The target is a DUF732 domain-containing protein from Roseofilum, possibly just one domain of it.

Target sequence: MNQSVSFDDFLPTLLTPVESQAYQAIGQEQALELGQQTCSALNSGQTLEEHVRNVAQQLVSDGITEEQAQAIGGLSGKVIVAAVATLCPQHTTQLQQLELPLR

Starting nanobody, with both chains numbered sequentially: DVQLVESGGGLVQPGGSLRLSCAYSGSIDIPLSVDWYRQAPGKERELVAGILMLEVVNADSTNYADSVKGRFTISRDSAKNTVYLQMNSLKPEDTAVYYCNAYAIVRNTLRRYWGQGTQVTVSS

Structure prediction before any mutation:
């Protein structure tokens, strides 16, 4: 059965156990808001690469630990993928050309 | 239209190995992820392993259920439009129908597709 897929249904399928714990901590509503921010940035003309860089810089500025960086960085990258795929799919070609710096 | 076809199932003794294949075809714009699910009689379908098809996501692109971690390996051959599940050290509790599931962009929409399943039976 071929049906369209929502952000809330797709994102959890991408997550490792550690990323799932981070997702539970911030919650579905906050994750969706972050995804919507991705689409807003792209719709305003920002490239996906610029958006990813901004997200990475914000994580560094928040002073997260190395353990937090792995979970939050991984979750953030997958929120971006899920948002582009489900919320603003007109930008999906940028996904295949992007090198994500969140490591 | 989009098709997923599983193959490689069969009867094997405990401790044996099988490799499942999921071949995907059709008008797919961007394949995003492929997962293997399994369903044993009387049980709910459960996720076994998944792989994210995007080269630019450098977080862990694979994930595994705890019950198969270390025994099963998911991999892909994009030139053949195929994802594999290598199943080693098989146990009777691995007996199930295994389903391939794909998420892909088709006509600018993320869509989910299922194969028809392949039976794996682990029995002495």
């Amino acid at each position: 059965m071929n049906q369209s897929v929502s952000f809330d249904d797709f994102l959890p399928t991408l997550l490792t156990p550690v990323e799932s714990q981070a997702y539970q901590a911030i919650g579905q509503e906050q994750a969706l808001e972050l995804g919507q921010q991705t689409c807003s940035a792209l719709n305003s003309g920002q490239t996906l690469e610029e958006h990813v860089r901004n997200v990475a810089q914000q994580l560094v500025s928040d002073g997260i630990t190395e353990e937090q960086a792995q979970a939050i960085g991984g979750l953030s990258g997958k929120v971006i993928v899920a948002a582009v795929a489900t919320l603003c799919p007109q930008h999906t070609t940028q996904l295949q050309q992007l090198e994500l710096p969140l490591r | 239209d989009v098709q997923l076809v599983e193959s490689g199932g069969g009867l094997v003794q405990p401790g044996g190995s099988l490799r499942l294949s999921c071949a995907y075809s059709g008008s797919i714009d961007i394949p995003l992820s492929v997962d293997w699910y399994r369903q044993a009689p009387g049980k709910e379908r459960e996720l076994v392993a998944g792989i994210l098809m995007l080269e630019v996501v450098n977080a862990d692109s694979t994930n595994y259920a705890d019950s198969v971690k270390g025994r099963f390996t998911i991999s892909r051959d994009s030139a053949k439009n195929t994802v594999y599940l290598q199943m080693n050290s098989l146990k009777p509790e691995d007996t199930a129908v295994y389903y391939c599931n794909a998420y892909a962009i088709v006509r600018n929409t993320l869509r989910r597709y299922w194969g028809q399943g392949t039976q794996v039976t682990v029995s002495s």

All structures and binding outcomes here were computed, not measured.

## Round 1: binder positions 33 and 110

Predicted affinity after Ser33 to Met and Leu110 to Gln was greatly reduced. Leu110, in CDR3, had rested against target Val5, Phe10, Ala85 and Thr86, its backbone hydrogen-bonded to that of Val5. Ser33, in CDR1, had only grazed target Phe10 and Leu14. A polar amide probably suited the largely hydrophobic patch poorly, but the variant could not be placed reliably, and the bulkier methionine may have contributed.

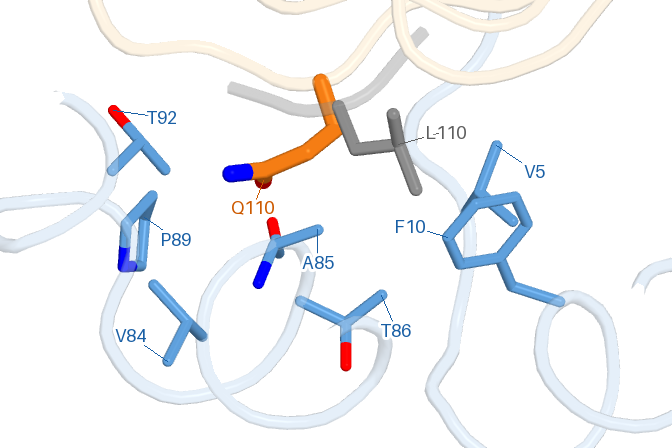
Binder Leu110 to Gln, overlaid on the earlier pose, with the old side chain gray, the new one orange, and target residues including Val5, Phe10 and Ala85 blue. In every panel, a dashed line is a polar contact in that particular model; only those that persist from model to model count as bonds in the text.

## Round 2: binder positions 103, 105 and 113

The predicted effect of Tyr103 to Phe, Ile105 to Val and Tyr113 to Met was much weaker binding. In CDR3, Tyr103 had covered target Val5, Phe10 and Thr13, Ile105 had met target Ala85 and Thr92, and Tyr113 had touched target Asn2. Removing a hydroxyl, shortening a branch and replacing a ring may together have loosened the fit, though no dependable pose emerged to show how.

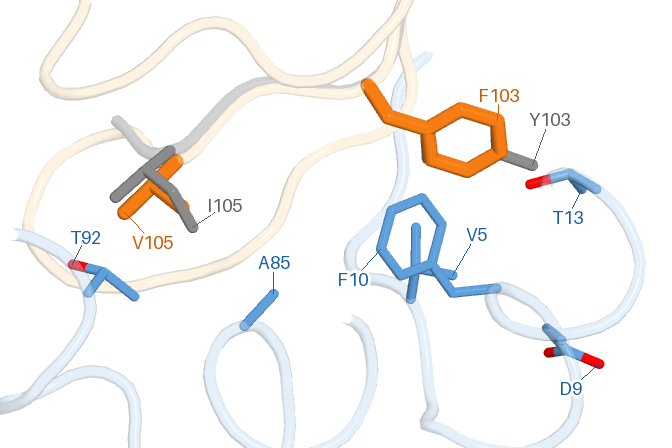
Binder Tyr103 to Phe and Ile105 to Val near target Phe10, Thr13, Ala85 and Thr92.

## Round 3: binder positions 57 and 58

With Val57 to Phe and Asn58 to Phe, modelled binding rose. Both CDR2 residues had lain against target Leu100, with Asn58 also reaching target Arg103. Now Phe57 met target Val52 and Leu98, while Phe58 spread over target Val52, Val55, Ala56, Gly73 and Gly77. Such small helical residues plausibly left room for a ring to bury itself. Binder Leu52 also gained target Leu14, although binder Leu54 lost target Val81. This became the working design.

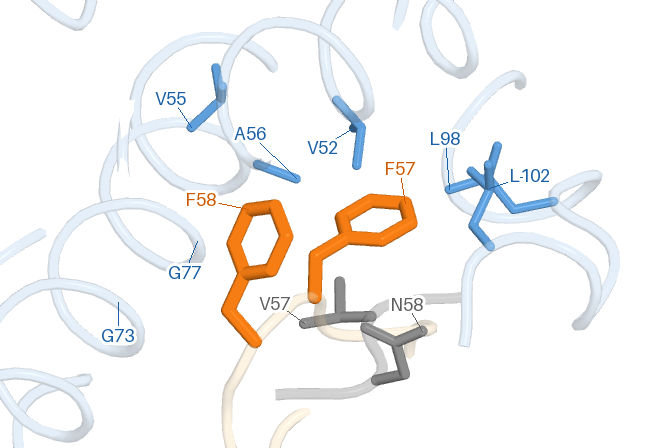
Binder Val57 to Phe and Asn58 to Phe near target Val52, Ala56 and Leu98, with the old binder overlaid on the new pose.

## Round 4: binder positions 32, 103 and 111

Computed affinity after Leu32 to Asn, Tyr103 to Ile and Arg111 to Leu fell sharply. Binder Leu32 and Tyr103 had both leaned on target Phe10, whereas Arg111 had only skimmed target Gln3 and Val5. The variant had no trustworthy placement, but losing hydrophobic and aromatic cover for that target ring was a reasonable explanation.

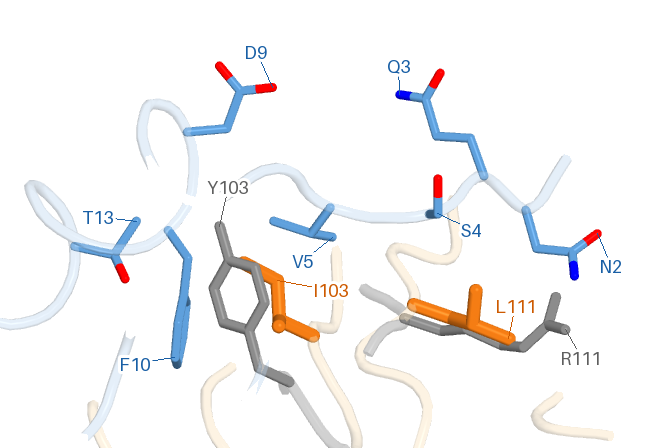
Binder Tyr103 to Ile and Arg111 to Leu near target Gln3, Val5, Phe10 and Thr13.

## Round 5: binder positions 55, 103 and 105

Glu55 to Thr, Tyr103 to Leu and Ile105 to Val were expected to weaken binding severely. Glu55, in CDR2, had made glancing contact with target Leu95, Leu98 and Arg103, and Ile105 had sat against target Thr92. Leucine may have been a poor replacement for the broad tyrosine face over target Val5, Phe10 and Thr13. No convincing complex was obtained, and the effects could not be separated.

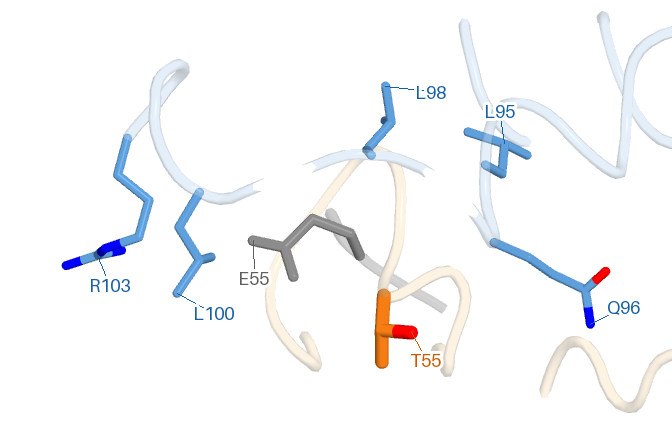
Binder Glu55 to Thr, overlaid on the earlier pose, near target Leu95, Leu98 and Arg103.

## Round 6: binder positions 52, 110 and 111

With Leu52 to Tyr, Leu110 to Lys and Arg111 to Phe, modelled binding dropped steeply. Lysine introduced a charge where binder Leu110 had nestled among target Val5, Phe10 and Ala85, a probable burial penalty. Tyrosine added bulk at the contact with target Leu14, and phenylalanine replaced a peripheral arginine. The new pose was too uncertain to interpret.

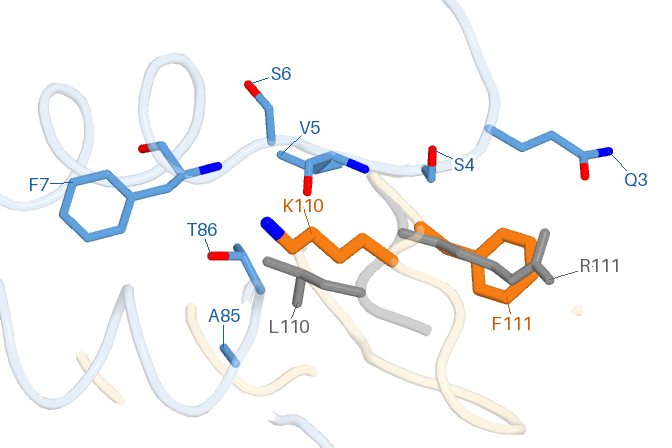
Binder Leu110 to Lys and Arg111 to Phe, overlaid on the earlier pose, near target Gln3, Val5 and Ala85.

## Round 7: binder positions 32, 53 and 55

Predicted affinity after Leu32 to Ile, Met53 to Leu and Glu55 to Lys improved. Where the glutamate had hardly engaged, binder Lys55 lay along target Leu95 and Gln97 and formed a main-chain hydrogen bond with Leu95. Ile32 kept the contact with target Phe10, and Leu53 brushed target Gln97 where methionine had had no steady partner. Binder Leu52 and Val56 gained target Lys78, and Phe57 traded target Leu98 for Leu48. This suggested a better-seated CDR2, with no sign of a new salt bridge. All three substitutions entered the working design.

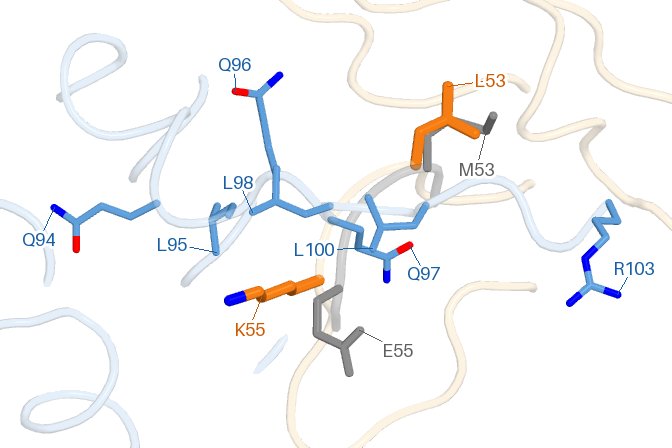
Binder Glu55 to Lys and Met53 to Leu near target Leu95, Gln96 and Gln97.

## Round 8: binder positions 30, 103 and 112

The computed effect of Ile30 to Leu, Tyr103 to Leu and Arg112 to Lys was far weaker binding. Binder Leu103 retained target Phe10 but no longer spanned Val5 and Thr13, consistent with its smaller surface. Residue 30 left target Thr92 for Leu95 and Glu99, keeping Gln96, and Lys112 lost the arginine's faint contacts. The binder shifted, and the backbone of its Lys55 paired with target Leu98 instead of Leu95.

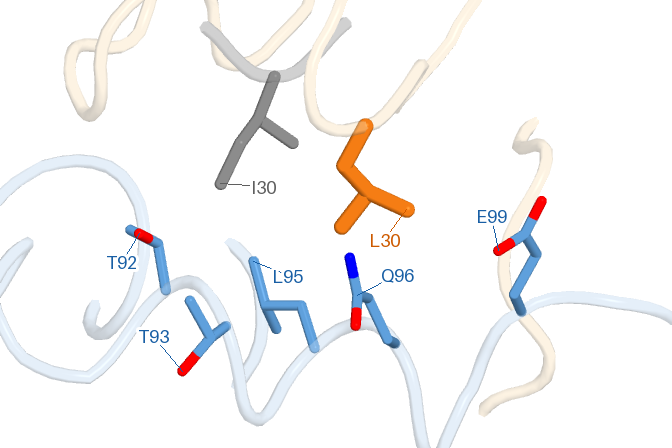
Binder Ile30 to Leu near target Thr92, Leu95, Gln96 and Glu99.

## Round 9: binder positions 57 and 110

With Phe57 to Met and Leu110 to Ile, predicted binding fell heavily. Met57 kept target Val52 but exchanged Leu48 for Val55 and Ala56. Ile110 still occupied the leucine's patch, yet lost the backbone bond to target Val5, perhaps because it branches closer to the main chain. The pose moved, also breaking the bond between binder Lys55 and target Leu95. Preserving hydrophobicity was apparently not enough.

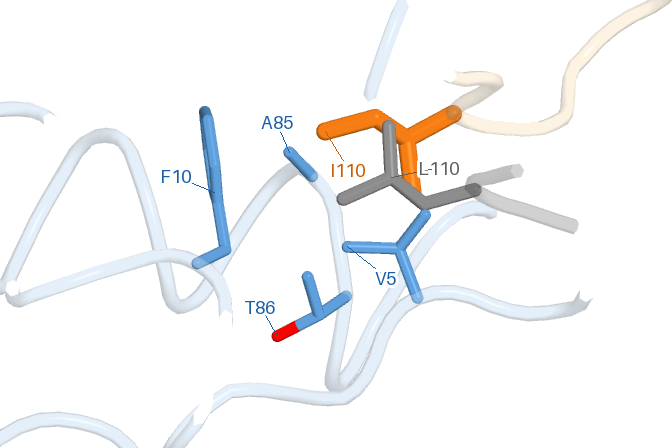
Binder Leu110 to Ile near target Val5, Phe10, Ala85 and Thr86.

## Round 10: binder positions 57 and 58

Modelled affinity after Phe57 to Leu and Phe58 to Asn was much reduced. Binder Phe58 had covered target Val52, Val55, Ala56, Gly73 and Ser76, but asparagine scarcely reached target Gly74. Leu57 left target Leu48 and slid into part of the vacated site as the binder shifted. One aliphatic side chain seemingly could not replace the burial provided by the paired rings.

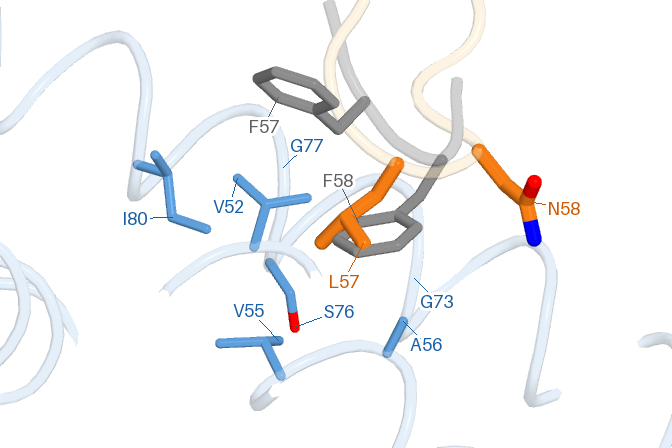
Binder Phe57 to Leu and Phe58 to Asn near target Val52, Ala56, Gly73 and Ser76.

## Round 11: binder positions 58, 105 and 111

Phe58 to Val, Ile105 to Val and Arg111 to Trp were predicted to weaken binding. Val58 reached only target Gly77, probably being too short to fill the ring's site. Val105 kept target Ala85 and added Thr92, while Trp111 stretched across target Asn2, Gln3 and Ser4. Despite those gains, the binder settled differently and its Lys55 lost the backbone bond to target Leu95.

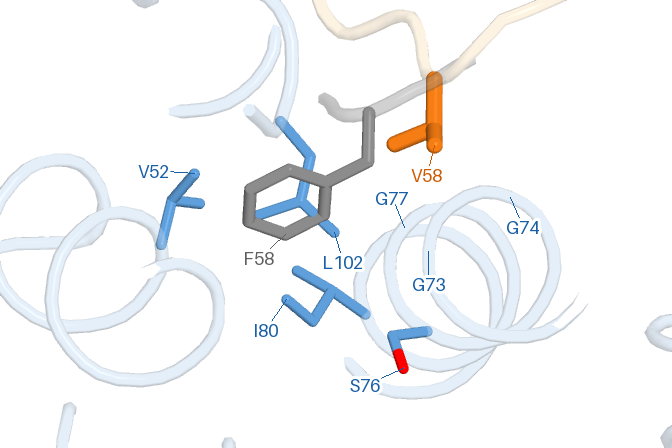
Binder Phe58 to Val near target Val52, Gly73 and Gly77.

## Round 12: binder positions 52, 54 and 59

With Leu52 to Ser, Leu54 to Met and Ala59 to Thr, computed binding dropped sharply. Binder Leu52 had bridged target Leu14, Lys78 and Val81, whereas the small, polar serine merely grazed target Leu100. Met54 found new neighbours but lost the backbone hydrogen bond to target Gln97, and Thr59 stayed on target Gly74. CDR2 changed register, pairing with the target backbone at Leu98 and Leu100, possibly because its hydrophobic brace was gone.

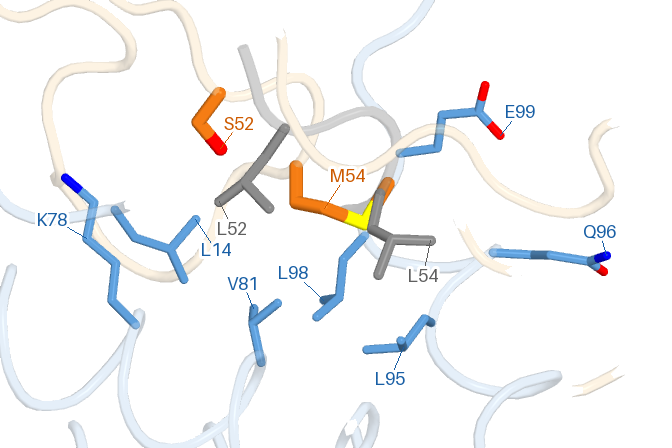
Binder Leu54 to Met and Leu52 to Ser near target Leu14, Lys78, Val81 and Leu95.

## Round 13: binder positions 54, 105 and 108

Expected affinity after Leu54 to Val, Ile105 to Met and Asn108 to Gly improved. Isoleucine had engaged only target Ala85, while the longer, flexible Met105 also reached Pro89 and Thr92. Val54 gave up target Gln96 but kept Leu95 and the bond to Gln97, and Gly108 remained marginal. Binder Lys55 gained a hydrogen bond to the backbone of target Gln94, and Phe57 reached target Ile80. A closer fit in both loops probably outweighed the contacts lost elsewhere. The three substitutions were carried into the working design.

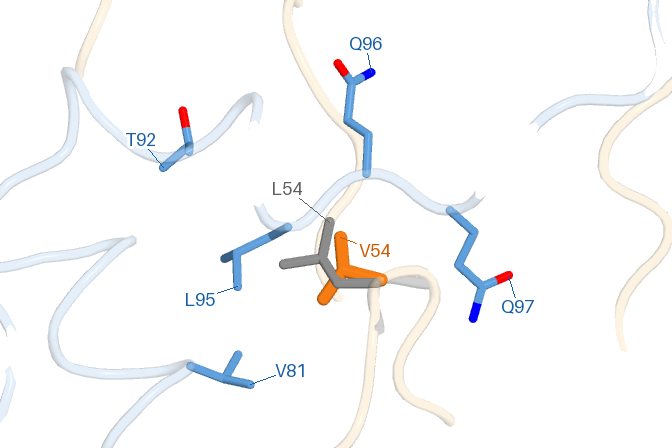
Binder Leu54 to Val near target Leu95, Gln96 and Gln97.

## Round 14: binder positions 57, 110 and 113

The modelled effect of Phe57 to Leu, Leu110 to Asn and Tyr113 to Gln was much weaker binding. Asn110 hydrogen-bonded to target Thr92 and the Ala85 backbone, but abandoned target Val5 and Phe10. Gln113 turned a contact with target Asn2 into a hydrogen bond. Leu57 lost target Leu48, Val81 and Leu95 while picking up Gly77, Leu98 and Leu100. The new polar bonds apparently did not repay the lost burial and backbone pairing.

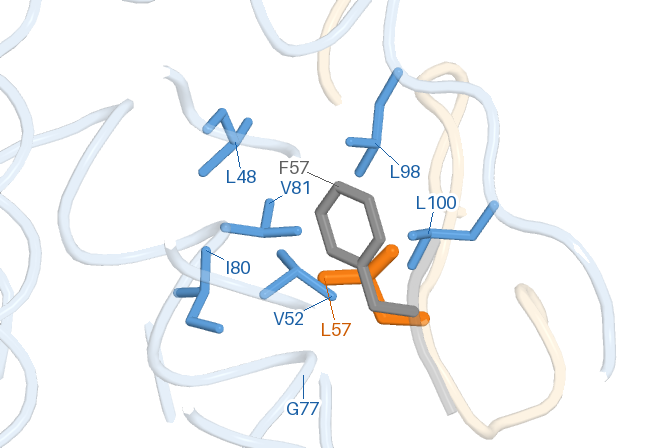
Binder Phe57 to Leu near target Leu48, Val52, Ile80 and Val81.

## Round 15: binder positions 54, 58 and 111

With Val54 to Met, Phe58 to Asn and Arg111 to His, predicted binding declined greatly. Asn58 left the ring's helical site and bonded to the backbone of target Leu102. Met54 kept target Leu95 without the bond to Gln97, and His111 only skimmed the target's N-terminus. In the shifted pose, binder Lys55 lost its bonds to target Gln94 and Leu95. The missing ring was again a plausible contributor.

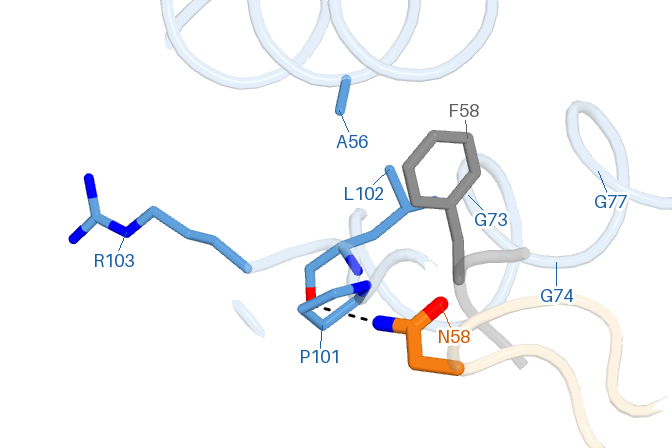
Binder Phe58 to Asn near target Ala56, Gly73, Gly77 and Leu102.

## Round 16: binder positions 30 and 57

Computed affinity after Ile30 to Leu and Phe57 to Tyr was essentially unchanged. Tyr57 kept target Leu48 and Val52 and hydrogen-bonded to Glu49, but lost target Ile80, Val81 and Leu95. Leu30 held target Thr92 and Gln96 while releasing Thr93. The new bond may have roughly offset the reduced burial, and the working design was retained.

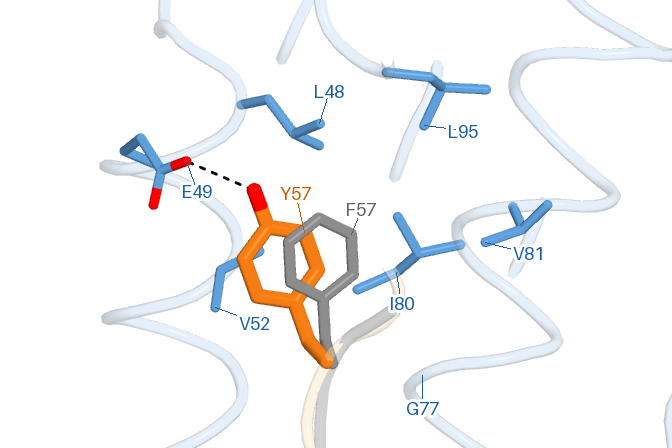
Binder Phe57 to Tyr near target Leu48, Glu49, Val52 and Ile80.

## The final design

The best design came from round 13 and was predicted to bind far better than the start. It carried Leu32 to Ile, Met53 to Leu, Leu54 to Val, Glu55 to Lys, Val57 to Phe, Asn58 to Phe, Ile105 to Met and Asn108 to Gly.

Final sequence: DVQLVESGGGLVQPGGSLRLSCAYSGSIDIPISVDWYRQAPGKERELVAGILLVKVFFADSTNYADSVKGRFTISRDSAKNTVYLQMNSLKPEDTAVYYCNAYAMVRGTLRRYWGQGTQVTVSS

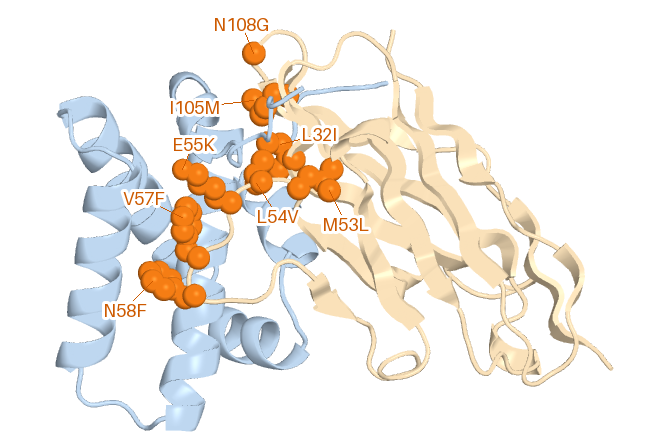
The final complex, with the target pale blue, the binder pale orange and the substituted side chains as orange spheres.

## What the target wants

Substitutions always came in groups, so individual preferences remain inferences. In CDR2, the predictions favored aromatic rings against the target's helices: Phe or Tyr at binder position 57, beside target Leu48 and Val52, and Phe at 58, over target Ala56 and Gly73. They also favored binder Leu52 against target Leu14, and a loop carrying Val54 and Lys55 that hydrogen-bonded to target Gln94, Leu95 and Gln97.

Around target Val5 and Phe10, they favored binder Tyr103 and Leu110, supported by Leu or Ile at 32, with Met105 extending toward target Pro89. Every variant that replaced binder Tyr103 or Leu110, even conservatively, fared far worse. The predictions also argued against small or polar residues at binder positions 52 and 58, and against changes that pulled CDR2 out of its backbone pairing with target Leu95.